# Substitutions in a nanobody against a DUF1659 protein

The surface this nanobody covers has two parts: a helix face rich in alanine, valine and leucine, and a neighboring strand carrying a phenylalanine between basic residues. It belongs to a DUF1659 domain-containing protein from Terrilactibacillus laevilacticus.

Target sequence: MASANTLSSALSLALDGGLDEKGKQILKKKSFRNVKATASQDAVYAVAQALAPLQTLPLIDIERTDVFQIHE

Starting nanobody (VHH): DVQLVESGGGLVQAGGSLGLSCAASGTIGIILVMGWYRQAPGKQREMVATSTSGGKIKYADSAKGRFTISRDNAKNTVYLQMNSLKPEDTAVYYCNYFILDSDESLEEYWGQGTQVTVSS

Predicted starting complex, target first:
């Protein structure tokens, strides 16, 4: 029976970096590590909302990345 | 290092009230979210209420209108006032803090839990 261990988990904020010279949106990503795999999406969203006022750029989007090691 | 200390649990009759508190001590960064969760026997842990540093509050549907989360930022303390308690509120209640430590590291802390028992 296979099982999985969490290797890493991160919360990333996609921030509005304005427009480039051709008018295309510049996205700046800022990652915060040590999000536990057991944290709910509601908890992660609340954390992102609390982080947003601390940033110098406006928040556009929130991403969560969980990486697992799989072994038998 | 952060330690969370819960208090206020106990046995109460249906319709009664209890106030829970949870204080954080130690070397504390920026507290982003304070929350209360509960776990009844044989069930998964569920959110009861959360409060963000920006002032946003969320309640589970089962808690709305009966429970009130509040905080004292000077004491790094979160409270849960529980009114109109029902037997189905019987659970171990846990406080949970998300803290921004240095260098873009998030730290999640849990208390040891406090038992709330509501008898009919």
């Amino acid at each position: 029976m296979a099982s999985a261990n969490t290797l890493s988990s991160a919360l990333s904020l996609a921030l509005d970096g304005g427009l480039d010279e051709k008018g295309k949106q510049i996205l700046k990503k800022k990652s915060f590590r040590n999000v536990k795999a057991t944290a709910s999406q509601d908890a992660v969203y609340a954390v992102a909302q609390a982080l947003a006022p601390l940033q110098t750029l406006p928040l556009i989007d929130i991403e969560r990345t969980d990486v697992f090691q799989i072994h038998e | 290092d952060v330690q969370l200390v819960e208090s206020g649990g106990g046995l109460v009759q249906a319709g009664g009230s209890l106030g829970l508190s949870c204080a954080a001590s130690g070397t504390i960064g920026i507290i982003l979210v304070m929350g209360w969760y509960r776990q009844a026997p044989g069930k998964q842990r569920e959110m009861v209420a959360t409060s963000t540093s920006g002032g946003k509050i969320k309640y589970a549907d089962s808690a709305k209108g009966r429970f009130t989360i509040s905080r004292d930022n000077a004491k790094n303390t979160v409270y849960l006032q529980m009114n109109s308690l029902k037997p189905e509120d019987t659970a171990v209640y846990y406080c949970n803090y998300f803290i921004l430590d240095s260098d873009e590291s998030l730290e999640e802390y849990w208390g040891q839990g406090t038992q709330v028992t509501v008898s009919s």

The structures here are computed, so every effect on binding is a prediction rather than a measurement. Numbering is sequential along each chain and follows no antibody scheme.

Initially, the binder's CDR1 and CDR2 sit on the target helix, while CDR3 reaches both helix and strand. Each variant is made from the working design, meaning the best so far, and compared with it.

## L32F + S53G + L106I

Binder L32 rests on target A50 and L51, and binder S53 grazes that alanine. Binder L106 contacts target L11, F32 and V47 and pairs its backbone with target R33. For binding to the target, this set is predicted to be strongly detrimental.

No reliable pose emerges. Phenylalanine may crowd the helix, but the three effects cannot be separated.

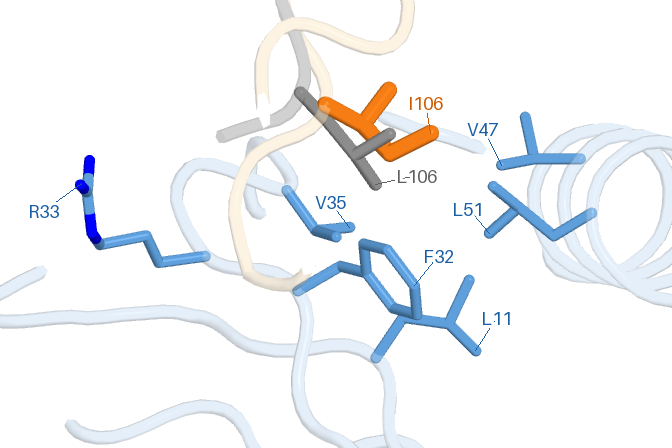
L106I overlaid on the earlier pose near target F32, V35 and V47, with the old side chain gray, the new one orange and target residues blue. Throughout, dashed lines are the polar contacts of just the one model drawn; the text counts only contacts that most of the models share.

## L32W + F98K + E108W

Binder L32 touches target A50 and L51, binder F98 covers target A43 and V47, and binder E108 lies against target K36. It seems from the model that these substitutions, placed in the working design, are highly unfavorable to binding.

The binder's placement is uncertain. Putting a charged lysine on a nonpolar patch is one plausible cost, and tryptophan's bulk is another.

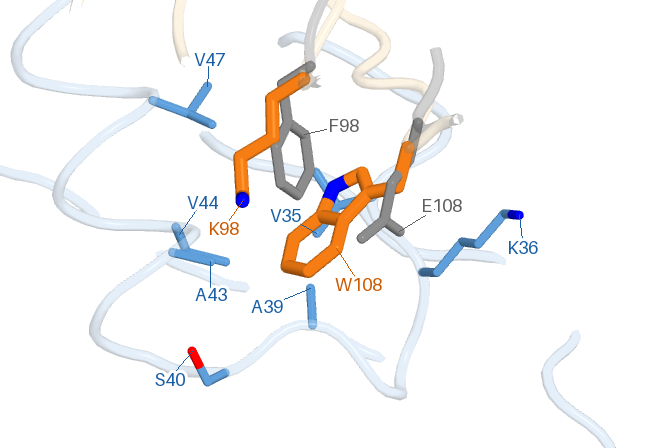
E108W and F98K overlaid on the earlier pose near target K36, A43 and V47.

## T52V + E107T

Binder T52 sits against target A46, while binder E107 only brushes target N34. With this pair, the binder likely ranks below the working design in predicted binding.

There is no dependable pose to explain why. Valine has roughly threonine's shape, so the missing hydroxyl could matter, as could the lost glutamate.

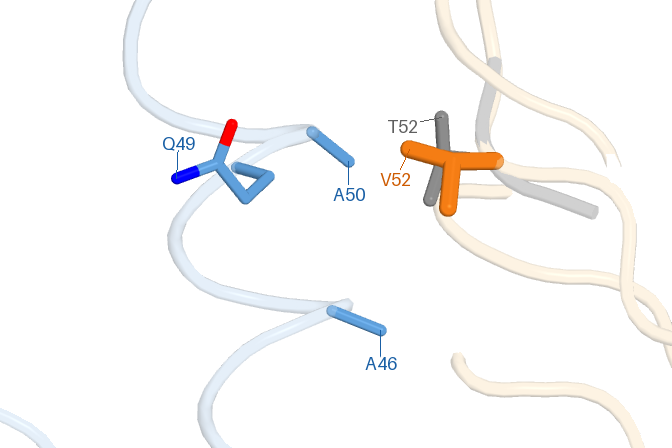
T52V beside target A46, Q49 and A50.

## I30V + E104D + L106W

Binder I30 touches target L54. Binder E104 forms a salt bridge with target K30 and contacts target F32, while binder L106 meets target L11, F32 and V47. Both CDR3 residues pair with the target R33 backbone. Under these substitutions, the interface is expected to become much weaker.

The model settles on no clear arrangement. Tryptophan may be too large for the leucine's space, although two other side chains also shorten.

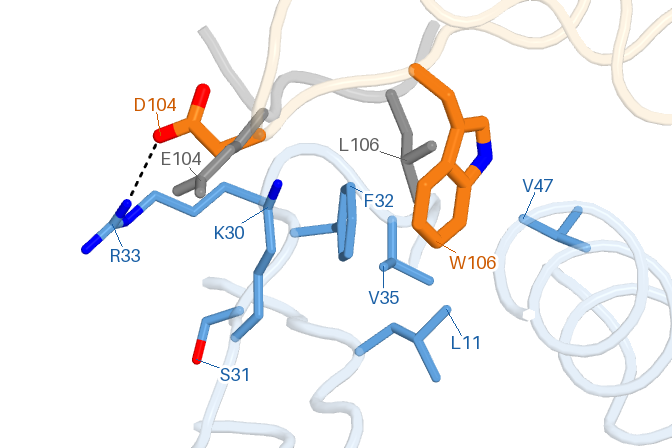
L106W and E104D with target K30, F32, R33 and V47.

## L32M + D103N

Binder L32 lies on target A50 and L51, and binder D103 makes a backbone hydrogen bond to target R33. Per the model, this pair probably lowers affinity sharply.

Both changes look mild, yet no trustworthy pose results. Methionine's flexibility or the loss of negative charge near a basic strand might be responsible.

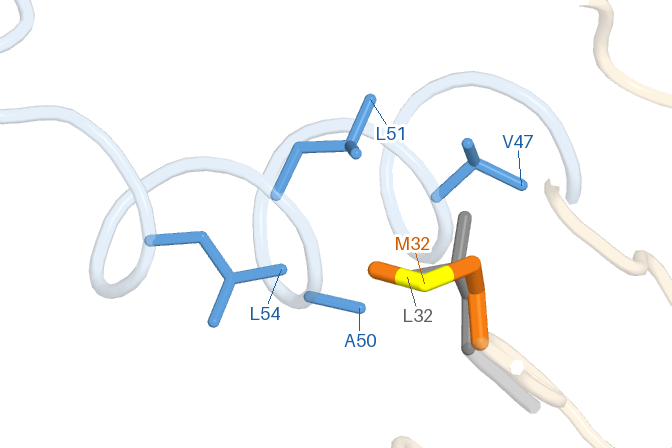
L32M among target V47, A50, L51 and L54.

## S53G + E104Q + S105D

Binder S53 skims target A50, and binder E104 engages target K30, F32 and R33. Binder S105 leans on target R33 and hydrogen-bonds to target N34. For binding, the combination is predicted to be very detrimental.

The new contacts cannot be read with confidence. Neutral glutamine cannot keep the salt bridge to target K30, which may contribute.

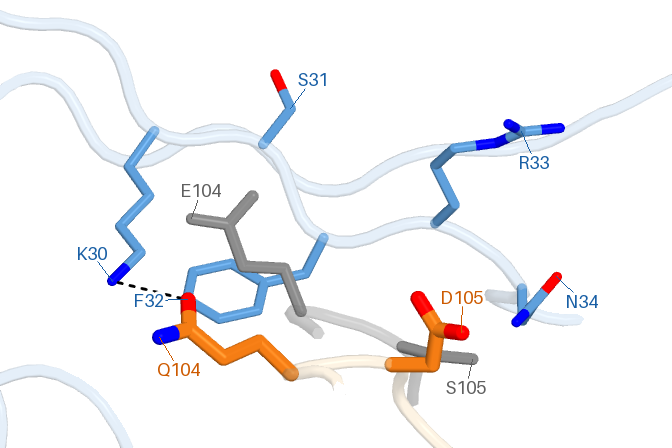
E104Q and S105D along target K30 through N34.

## S53V + E107Q

Binder S53 and E107 make only glancing contact, with target A50 and N34 respectively. In the working design, this pair seems unfavorable to modeled binding.

Binder V53 now sits against target A50, and binder Q107 stays marginal. Elsewhere, binder I30 leaves target L54 and binder S105 loses its hydrogen bond to target N34. The local gain may come at the cost of the wider fit.

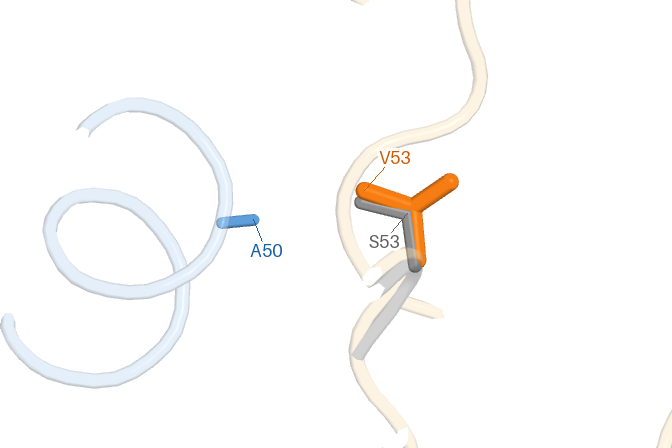
S53V next to target A50.

## L32Y + D103G + L106E

Binder L32 contacts target A50 and L51, the binder D103 backbone bonds to target R33, and binder L106 nestles among target L11, F32 and V47. With these substitutions, the binder likely ranks far below the working design in computed binding.

No convincing pose appears. Burying glutamate among hydrophobic residues is probably costly, and glycine could loosen CDR3. The starting sequence remains the working design.

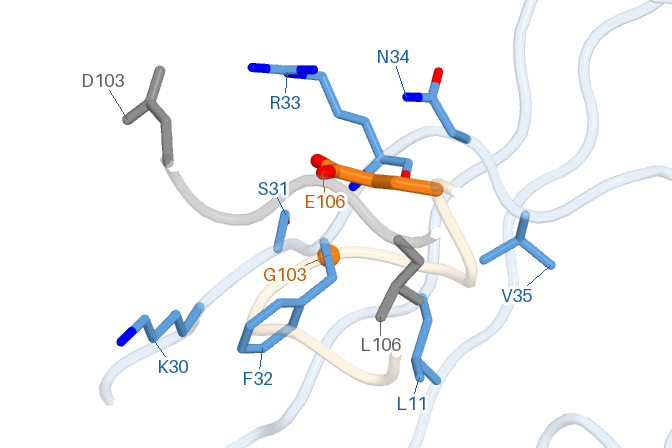
L106E and D103G overlaid on the earlier pose near target L11, F32 and R33.

## G54N + K56R + L106I

Binder G54 has no steady partner, binder K56 grazes target Q49, and binder L106 contacts target L11, F32 and V47. Under this set, the interface is predicted to become stronger.

Binder N54 hydrogen-bonds to the target Q49 backbone, while binder R56 brushes target Y45 and A46. Binder I106 trades target L11 for V35 and keeps its other contacts, including the backbone pairing with target R33. The new bond and altered packing are both plausible contributors. All three substitutions are carried forward, which suggests that L106I alone does not explain the first variant's result.

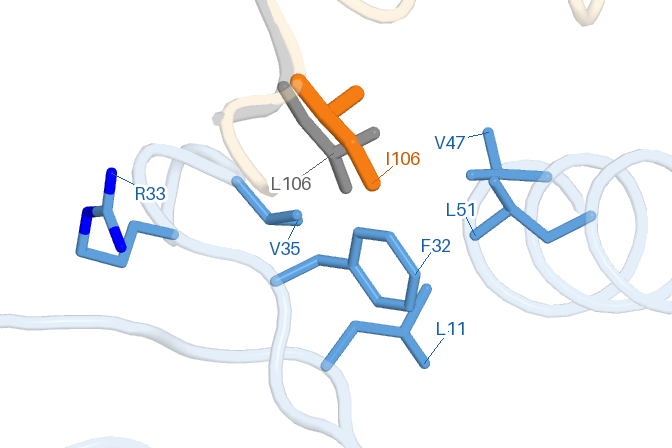
L106I among target L11, F32, V35 and V47.

## N54R + D103T + E107W

In the new working design, binder N54, D103 and E107 hydrogen-bond to target Q49, R33 and N34 respectively. Per the model, replacing them this way probably lowers affinity.

Binder T103 keeps its backbone bond, but binder R54 and W107 simply rest on target P53 and N34. Binder L100 leaves target L51, and target N34 loses its bond to binder S105 while gaining one to the binder I106 backbone. The lost hydrogen bonds may outweigh the gains.

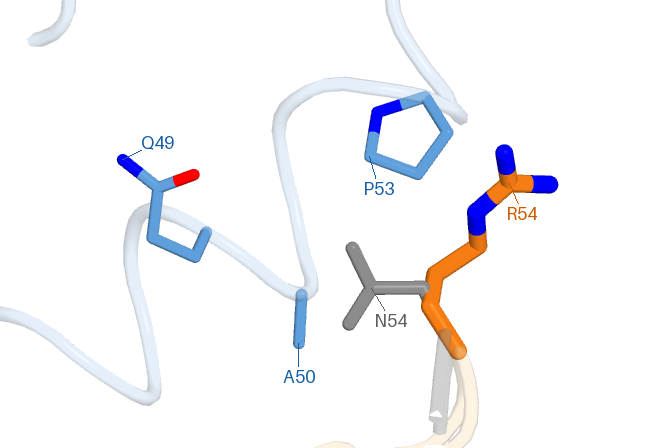
N54R near target Q49, A50 and P53.

## N54F + F98D

Binder N54 bonds to the target Q49 backbone, and binder F98 now covers target A39, A43 and V47. For binding to the target, this pair is computed to be severely detrimental.

The pose is unresolved. A phenyl ring cannot replace asparagine's hydrogen bond, and aspartate, like the earlier lysine, probably suits the nonpolar patch poorly.

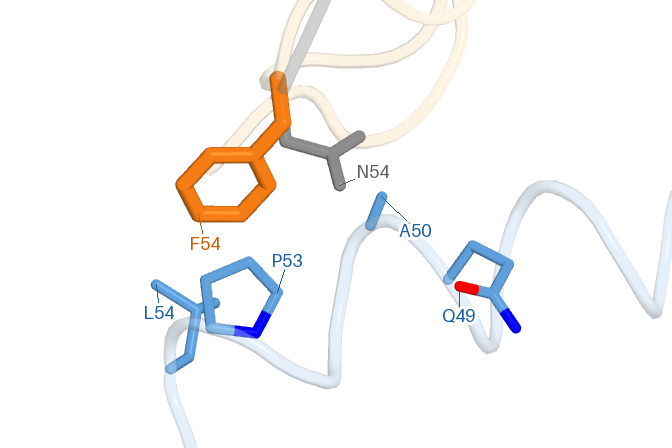
N54F overlaid on the earlier pose near target Q49, A50 and P53.

## F98Y + E104D

Binder F98 lies over target A39, A43 and V47. Binder E104 touches target K30 and F32, though it no longer forms the salt bridge. It seems that this pair, placed in the working design, is favorable to predicted binding.

Binder D104 restores that salt bridge while retaining target F32 and the backbone pairing with target R33. Binder Y98 keeps target A43 and V47. Binder E108 regains target K36, and binder E107 loses its bond to target N34. The shorter acid may position its charge better, but the tyrosine could also contribute. Both substitutions join the working design.

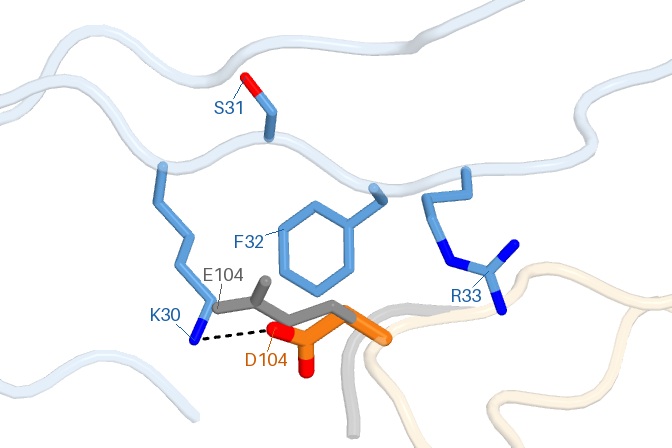
E104D beside target K30, F32 and R33.

## V33W + K58G

Binder V33 fits against target A46 and V47, and binder K58 forms a salt bridge with target D42. With this pair, the binder likely falls far below the working design in predicted affinity.

Binder W33 reaches target D42, A43 and A46 but gives up V47, and glycine removes the salt bridge. Contacts also shift at binder N54 and R56. The lost charge pair and added bulk may together unsettle the fit on the helix.

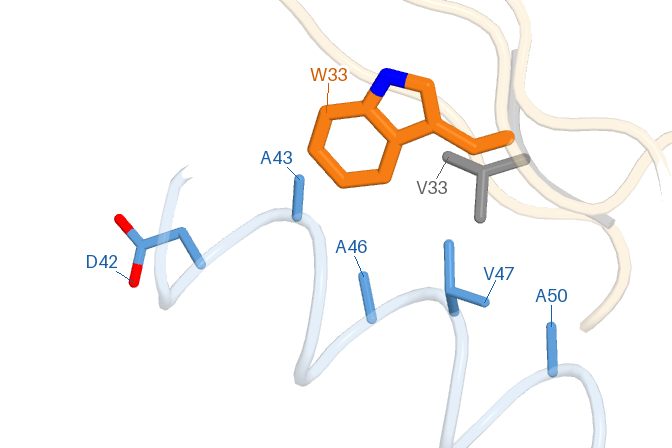
V33W with target D42, A43, A46 and V47.

## Y98W + D103P

Binder Y98 covers target A43 and V47, while the binder D103 backbone bonds to target R33. Under these substitutions, the interface is expected to weaken.

Binder W98 contacts target A39 and V47, and binder P103 only skims the strand, without the bond. Binder D104 loses its salt bridge and its contact with target F32, and binder I106 leaves target V47. Proline may distort the loop, or the larger ring may displace it.

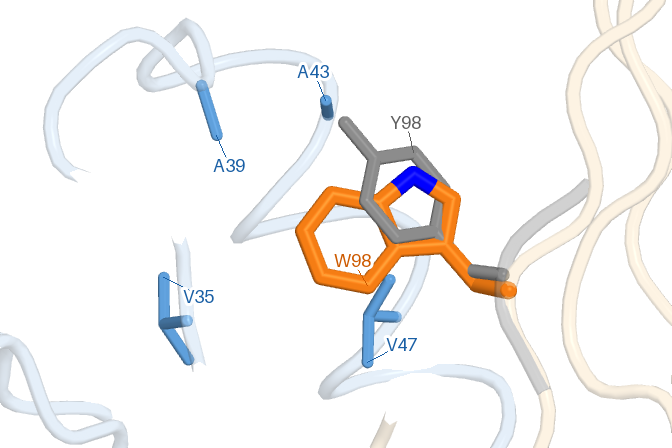
Y98W among target V35, A39, A43 and V47.

## N54Y + K58R + S105Y

Binder N54 bonds to target Q49 and now also touches target P53. Binder K58 pairs with target D42, and binder S105 bonds to target N34. Per the model, this set probably reduces affinity greatly.

Arginine preserves the salt bridge, but both tyrosines make contact without the former hydrogen bonds. CDR3 rearranges: target K30 switches its salt bridge to binder D103, binder D104 pairs with target R33, and binder I106 leaves target V47. The new pairings apparently cannot cover the losses.

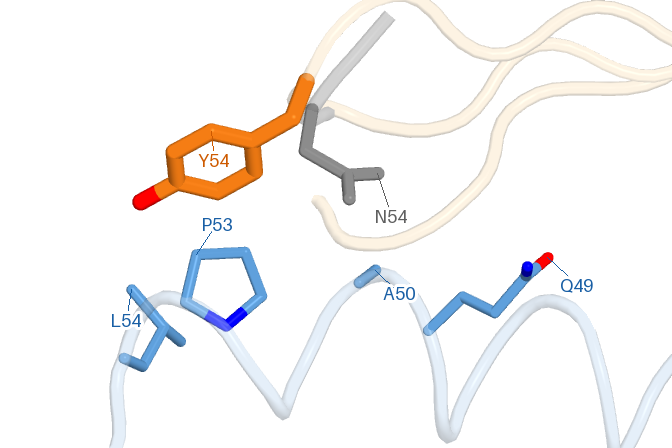
N54Y near target Q49, A50, P53 and L54.

## S53I + N54L

Binder S53 grazes target A50, and binder N54 engages target P53 and the Q49 backbone. For binding, this pair is predicted to be detrimental.

Binder I53 still hardly reaches target A50. Binder L54 retains target P53, but its side chain cannot hydrogen-bond. Since leucine is close to asparagine in size, the missing bond is the likeliest explanation.

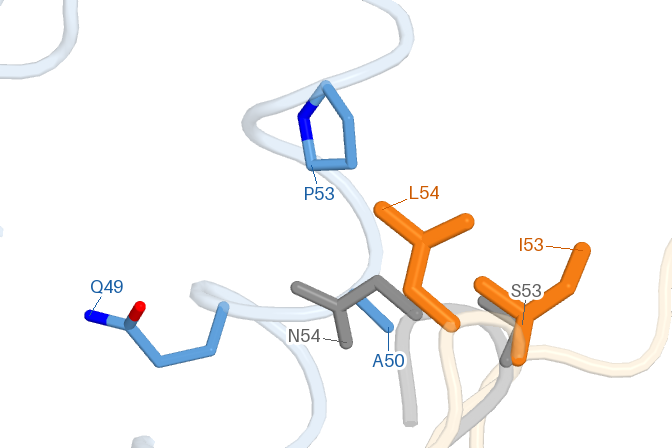
N54L and S53I beside target Q49, A50 and P53.

## The design with G54N + K56R + F98Y + E104D + L106I

The best design overall carries these five substitutions. It ranks far above the start in predicted binding, with moderate confidence in its modeled interface.

Final sequence: DVQLVESGGGLVQAGGSLGLSCAASGTIGIILVMGWYRQAPGKQREMVATSTSNGRIKYADSAKGRFTISRDNAKNTVYLQMNSLKPEDTAVYYCNYYILDSDDSIEEYWGQGTQVTVSS

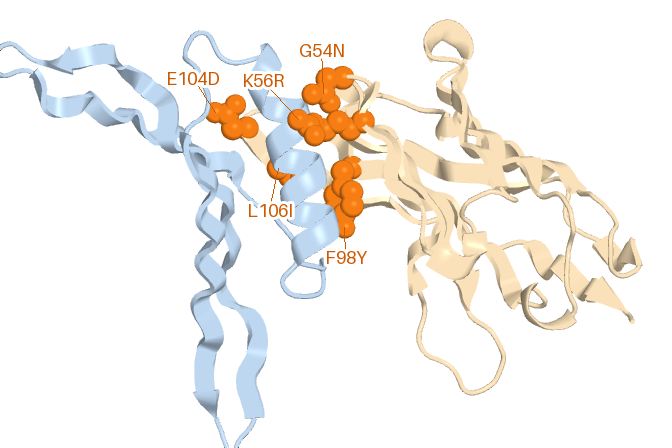
The whole final complex, with the target pale blue, the binder pale orange and side chains that differ from the start as orange spheres.

On the target helix, the predictions favor hydrophobic side chains of moderate size at binder I30, L32, V33 and L100, plus tyrosine or phenylalanine at binder position 98. Polar contacts border this patch: binder K58 pairs with target D42, and binder N54 bonds to the target Q49 backbone. Every variant that replaces this asparagine fares worse.

Along the target strand, they favor preserving CDR3's backbone bonds to target R33. The preferred loop has aspartates at binder positions 103 and 104 near target K30, serine at 105 for target N34, and isoleucine at 106 against target F32, V35 and V47.

The predictions argue against charge or tryptophan at binder positions 98 and 106, large rings at 32 and 33, and trading hydrogen bonds for bulk. Because every variant changes several residues, each of these preferences is an inference from combinations.